Redesigning a minibinder against a jellyfish rhodanese-like protein

A tryptophan near the C-terminus is the landmark of this site, which also holds several phenylalanines, a tyrosine and a short loop. The target is thiosulfate sulfurtransferase/rhodanese-like domain-containing protein 3 isoform X1 from Rhopilema esculentum, or possibly one domain of it, and the binder is an 80-residue helical miniprotein. Every structure and every verdict on binding here is a computer prediction, and none is measured.

Target sequence: MIRAAFFILNLILVAHAGSKEEPPIGVTVEQLFELMRSEDVTLIDVREPWELSVMGKIAGSTNIQGWKLKYALSLSSGEFKKRYGISLPAKNDCNLIFHCATGGRSLKAVTLARQMGWYCSRHLLGGFKAWKEYFE

Starting binder: NKKKGGFSKDLLKAILKQQVAVILMKQGKAHFSWEEIKAALELAKRQVEKKLSSEQDKETLREAYKEVEVDLKAEHEAAQ

In the starting model, the binder's N-terminal loop lies against target F33, M36, R37 and S38. Its first helix runs past target A59, W131, F135 and K132 to a salt bridge with E136. The second helix brings binder Q47 and K51 to target F135, with K51 also reaching F33 and Y134. Each round mutates the best binder so far, called the template, and is judged against it.

Round 1. L11->M + V22->I + S53->K gives a better predicted binder and becomes the template. On the first helix, binder L11 lies against target M36 and A59, whereas methionine keeps only M36. Farther along, isoleucine at 22 retains the valine's contact with target K132 and adds F128. In a binder loop, the new K53 just grazes target E30, where serine has no lasting partner. An extra carbon reaching an aromatic ring is an attractive explanation, but the mutations arrive together and none can take the credit alone.

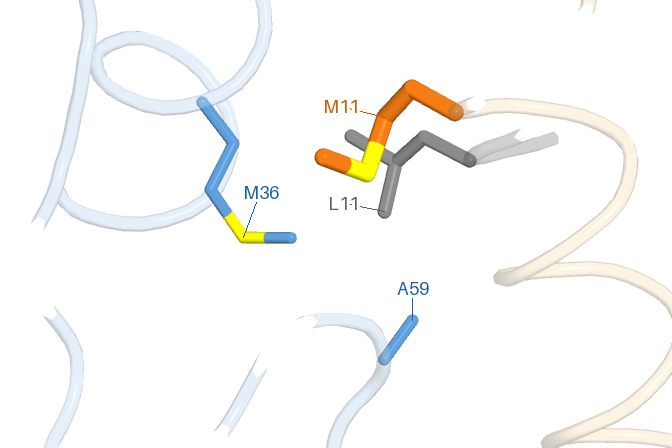
L11->M beside target M36 and A59, with the old side chain in gray, the new one in orange and target residues in blue. In every panel, a dashed line is a polar contact in that particular model; a bond that most other predictions lack is treated as absent in the text.

Round 2. L52->M leaves predicted binding about the same, and the template stands. Binder L52, in the loop after the second helix, rests on target F33. The more flexible methionine finds no stable contact, while binder D57 gains a salt bridge to target R37. Either the leucine contributes little or the loss and the gain offset each other.

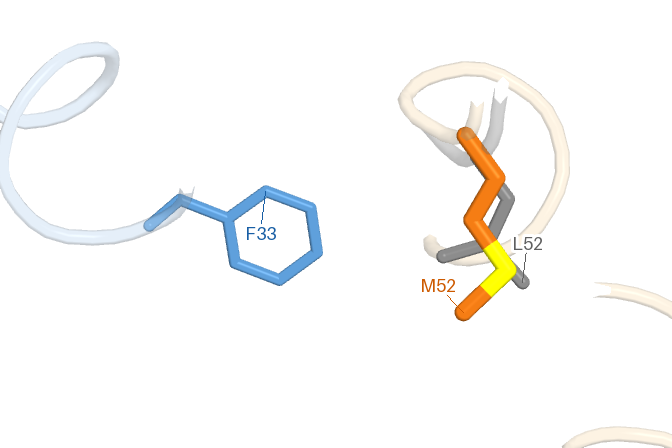
L52->M with target F33.

Round 3. With M11->F + K26->R + K53->Q, the design is a poorer predicted binder, so all three are dropped. Phenylalanine at 11 extends the methionine's contact with target M36 to F33, A59 and W131. Arginine at 26 preserves the salt bridge to target E136 and also lies against that residue, while glutamine at 53 gives up the faint touch on E30. Meanwhile, packing against target W131 passes from binder Q18 to I15, and binder G6 gains a backbone hydrogen bond with target R37. A rigid ring may disturb its neighbours, although this round cannot isolate that effect. Touching more of the target evidently does not ensure a better prediction.

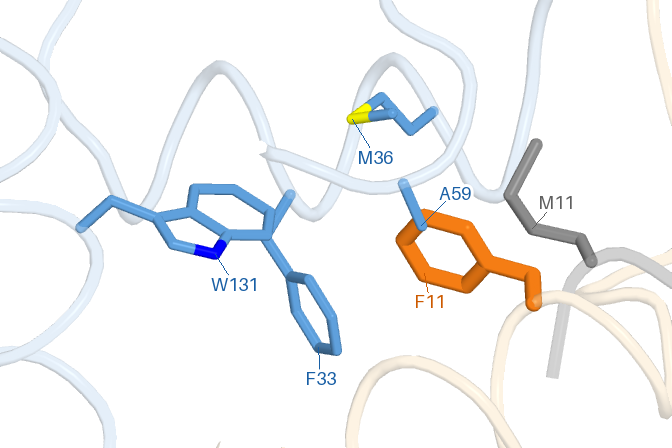
M11->F among target F33, M36, A59 and W131.

Round 4. M25->I makes a better predicted binder, and the isoleucine is carried forward. Position 25 lies late in the first helix, where methionine only skims the target from S53 to G56. Isoleucine settles against target V54 and M55. Being branched close to the backbone, it has fewer conformations available, and it probably offers these nonpolar side chains a more definite surface to lean on.

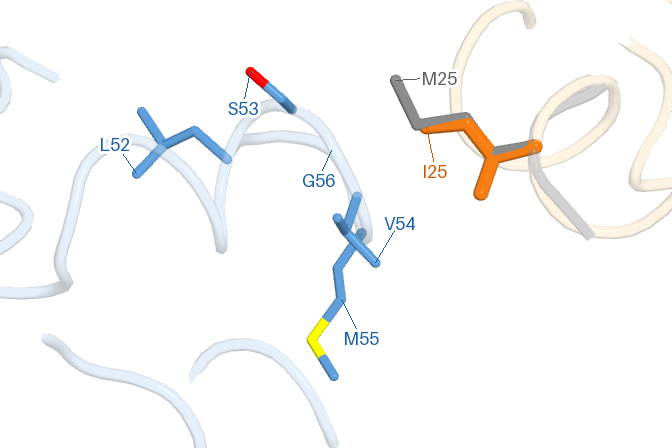
M25->I next to target L52, S53, V54, M55 and G56.

Round 5. Q19->I yields a poorer predicted binder and is set aside. Glutamine at this first-helix position lies against target F135, and so does isoleucine. Binder Q18 even gains contact with target K57, and binder Q47 with F135, so the contacts do not explain the decline. One possibility is that a slender side chain with a polar tip suits this spot better than a branched hydrocarbon.

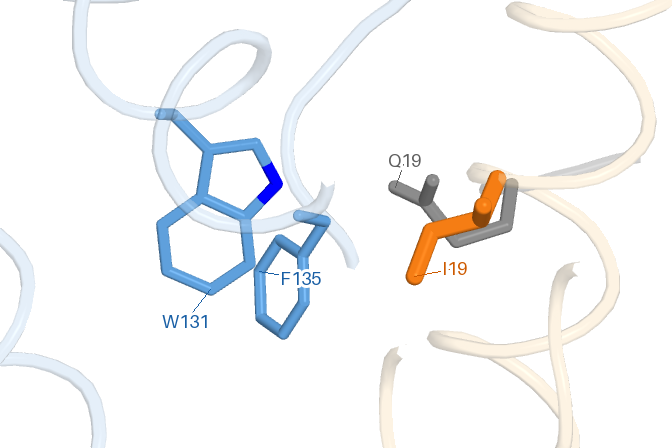
Q19->I near target W131 and F135.

Round 6. F7->Y produces a far poorer predicted binder, and the template keeps its phenylalanine. From the N-terminal loop, binder F7 nestles against target F33, M36 and R37. Tyrosine holds on to F33 and R37 and makes a hydrogen bond to the F33 backbone, but it loses M36. Along the helix, binder Q18 loses its packing against target I58 and A59 and its hydrogen bond to the A59 backbone. New contacts elsewhere, including a salt bridge from binder D57 to target R37, do not compensate. Accommodating the hydroxyl may reseat the ring enough to unsettle the helix that follows.

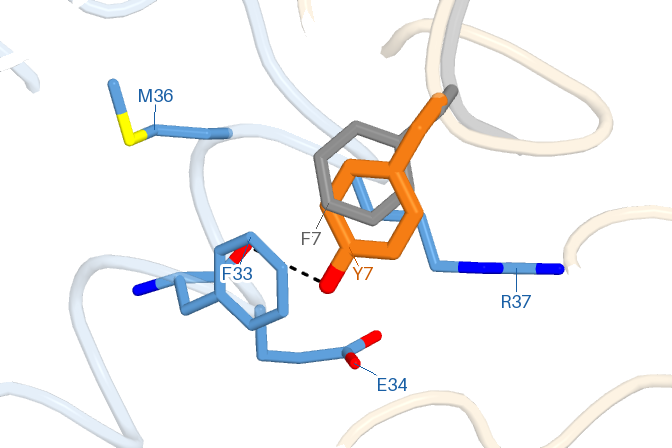
F7->Y with target F33, E34, M36 and R37.

Round 7. After F7->A, the design is a far poorer predicted binder, and the mutation is discarded. Alanine keeps no lasting hold on target F33, M36 or R37, and the binder shifts. Binder K3 now meets target R37 and S38, and I15 meets F33, but binder Q18 loses its packing on target A59 and I25 leaves V54 and M55. That a truncation in the loop is felt so far along the helix suggests that the ring anchors the whole arrangement.

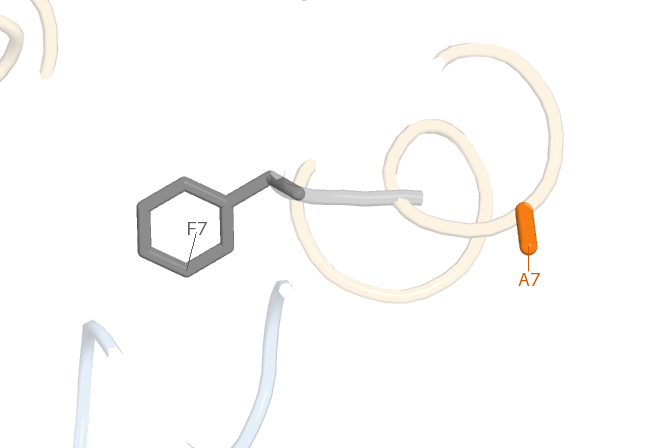
F7->A, with the old binder laid onto the new pose and no target residue near enough to draw.

Round 8. K4->P + Q18->I + K26->A is a far poorer predicted binder, and the template is unchanged. The binder adopts a different pose in which none of the new side chains has a stable partner. The lysines have little to lose, since in this template K4 only brushes target R37 and S38, and K26 only brushes E136. Binder Q18, in contrast, lies against target I58, A59 and W131 and hydrogen-bonds to both W131 and the A59 backbone. An isoleucine side chain cannot make those bonds, so Q18->I is the natural suspect. It is not tested alone, however, and proline could also reshape the N-terminal loop.

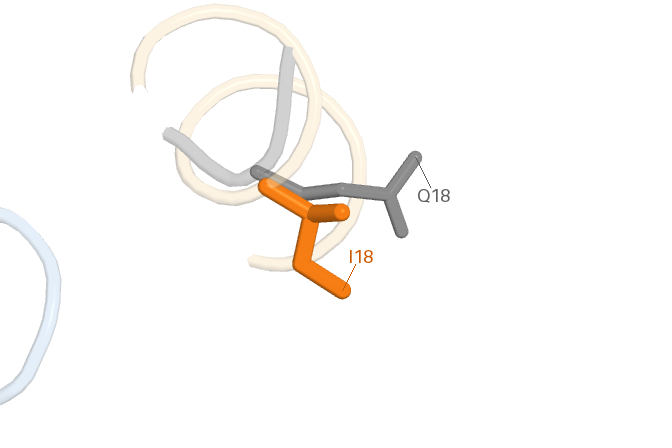
Q18->I, with the old binder superposed on the new pose and no target residue within drawing range.

Round 9. K4->Q is neither a better nor a poorer predicted binder, so lysine stays. Its glancing contact with target R37 and S38 disappears, and glutamine establishes nothing in its place. This part of the binder's loop seems to need neither the positive charge nor that light touch.

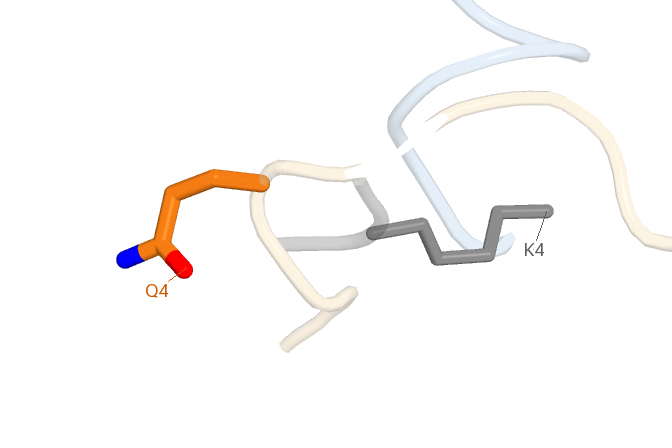
K4->Q, with the old binder overlaid on the new pose and no target residue close enough to appear.

Round 10. With A14->L, predicted binding is essentially unchanged, and the template is retained. Binder A14, on the first helix, sits directly against A59 in the target's loop. Leucine only skims A59 and G60, the pose shifts, and binder Q18 picks up target K57. Alanine and glycine offer little side-chain surface to enclose a leucine, so the binder appears to make room for the extra bulk without profiting from it.

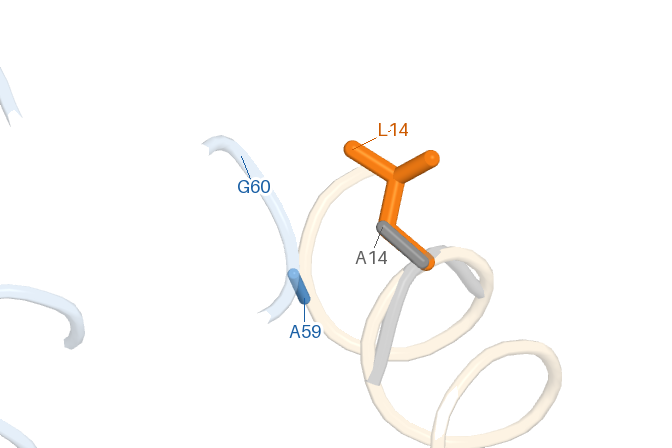
A14->L beside target A59 and G60.

Round 11. K3->Q + F7->L + A14->F results in a far poorer predicted binder and is not kept. The model cannot place this variant reliably, so there are no new contacts to interpret. In the template, binder K3 grazes target S38, F7 lies against F33, M36 and R37, and A14 meets A59. Removing the ring at 7 fits the earlier declines there, but a phenylalanine at 14 might also crowd the target's loop, and the effects cannot be separated.

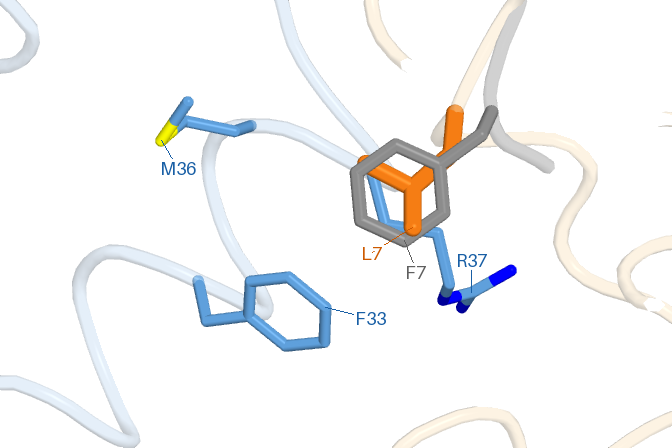
F7->L with target F33, M36 and R37, the variant laid onto the earlier design's pose.

Round 12. I15->L is a better predicted binder and takes over as the template. In the middle of the first helix, isoleucine contacts target M36 and A59. Leucine keeps A59 and exchanges M36 for F135. Binder M11 gains target A59, while binder Q18 loses I58 and L52 loses its packing on F33. The two side chains are isomers, so shape is the likely cause: leucine branches farther from the backbone, which may let it span the target's loop and the aromatic ring. Its greater preference for helices could help too.

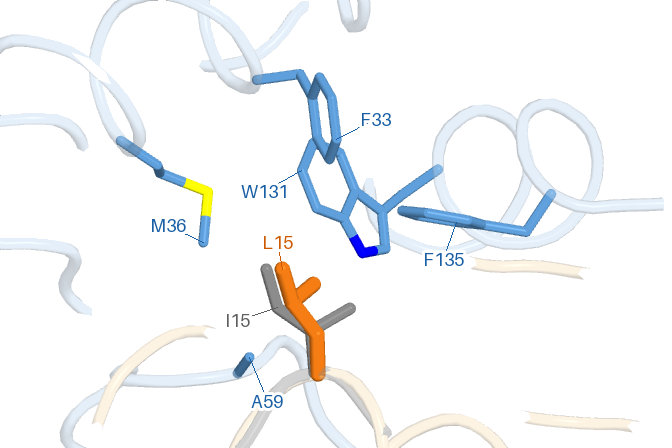
I15->L among target F33, M36, A59, W131 and F135.

Round 13. K26->S comes out level with the template as a predicted binder and is not adopted. In this template, binder K26 forms a salt bridge with E136, the target's last residue, and serine has no steady partner. Losing the pair costs nothing evident, perhaps because charges at the rim of an interface are almost as well satisfied by water.

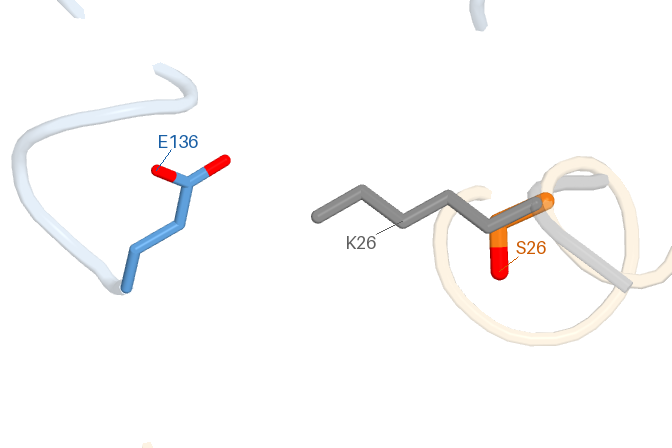
K26->S with target E136.

Round 14. Q19->L makes the design a far poorer predicted binder, so glutamine remains. Leucine still lies against target F135, but its surroundings change. Binder A14 loses target A59, and Q18 loses its packing on W131 while gaining K57. Binder L15 picks up target F33, and Q47 picks up F135. Both branched hydrocarbons tried at 19 keep the local contact yet fare worse, which suggests that glutamine's shape or polarity helps the helix sit properly.

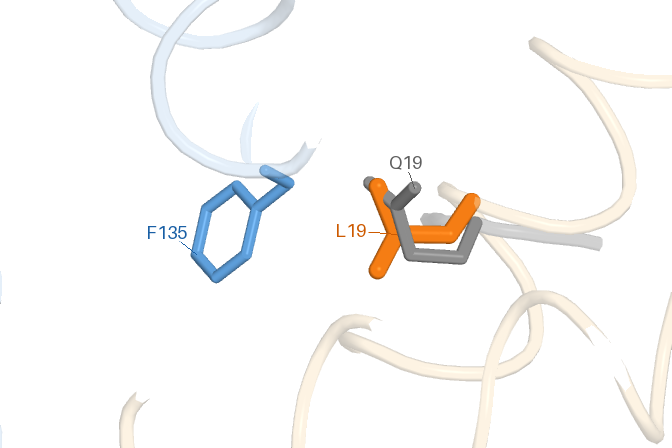
Q19->L against target F135.

Round 15. From F7->Q comes a far poorer predicted binder, which is passed over. Glutamine leaves target F33, M36 and R37 and merely brushes D40. Binder M11, L15 and Q18 all lose their packing on target A59. Binder K3 gains packing and a backbone hydrogen bond with target S38, and M11 reaches F33, without repairing the damage. As with tyrosine and alanine, replacing the plain aromatic ring seems to loosen the helix from the target's loop.

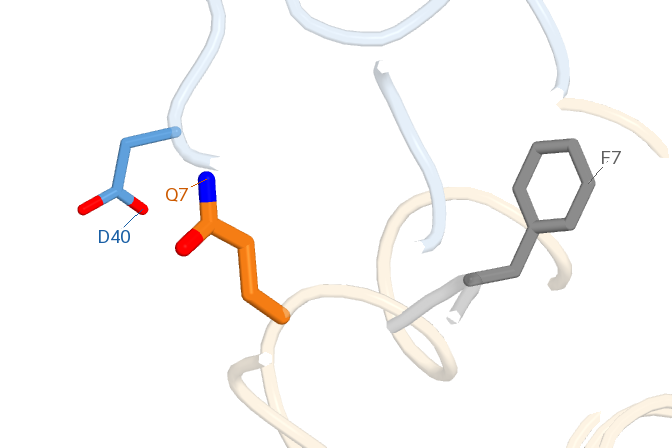
F7->Q near target D40, with the old binder laid onto the new pose.

Round 16. F7->L + K51->Y + L52->V is a far poorer predicted binder, with no trustworthy pose, and the template stays. Besides the ring at 7, it replaces binder K51, which lies along target F33, Y134 and F135 and hydrogen-bonds to the Y134 backbone. Tyrosine is unlikely to mimic that long, flexible chain. Binder L52 by now only grazes target F33. Leucine at 7 is common to both variants that cannot be placed, but it is never tried alone, and the cost of replacing K51 remains unknown.

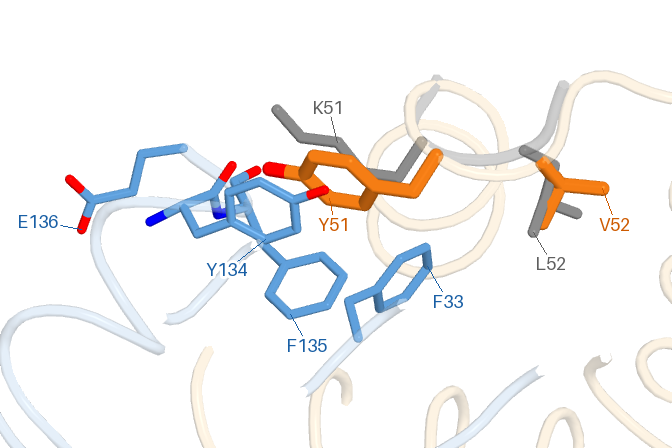
K51->Y + L52->V with target F33, Y134, F135 and E136, the variant laid onto the earlier design's pose.

The best design is the template from round 12, carrying L11->M + I15->L + V22->I + M25->I + S53->K. It is a far better predicted binder than the starting design, and its interface is modelled with confidence.

Final binder: NKKKGGFSKDMLKALLKQQVAIILIKQGKAHFSWEEIKAALELAKRQVEKKLKSEQDKETLREAYKEVEVDLKAEHEAAQ

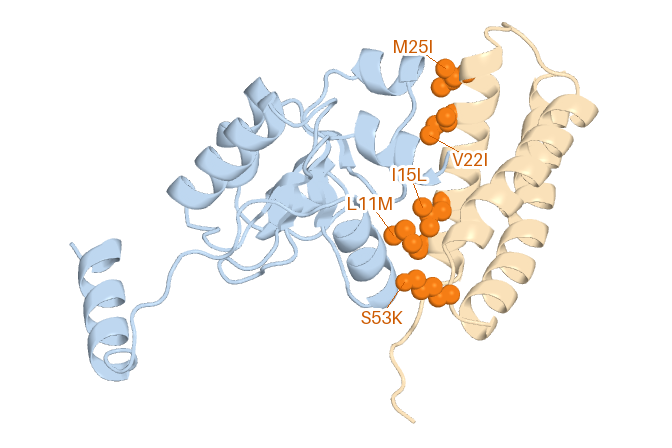
The whole final complex, with the target in pale blue, the binder in pale orange and the side chains that differ from the start as orange spheres.

For this target, the predictions favor a phenylalanine at binder position 7, set against target F33, M36 and R37, followed by a helix with well-fitted, medium-sized nonpolar side chains. Leucine at 15 against target A59 and F135, and isoleucine at 25 against V54 and M55, each improve predicted binding on their own. Methionine at 11, against M36 and A59, and isoleucine at 22, against F128 and K132, are supported only as part of a group. Alanine suffices at 14.

The predictions also favor keeping some polar side chains in this nonpolar face. Glutamine is preferred at binder position 19, beside target F135. Binder Q18, bonded to target W131 and the A59 backbone, and K51, bonded to the Y134 backbone, look worth preserving, though neither is tested alone. Binder positions 4, 26 and 52 tolerate the single mutations tried. The changes to avoid are shrinking the ring at 7 or adding polarity to it, putting a branched hydrocarbon at 19, and adding bulk simply to touch more of the target.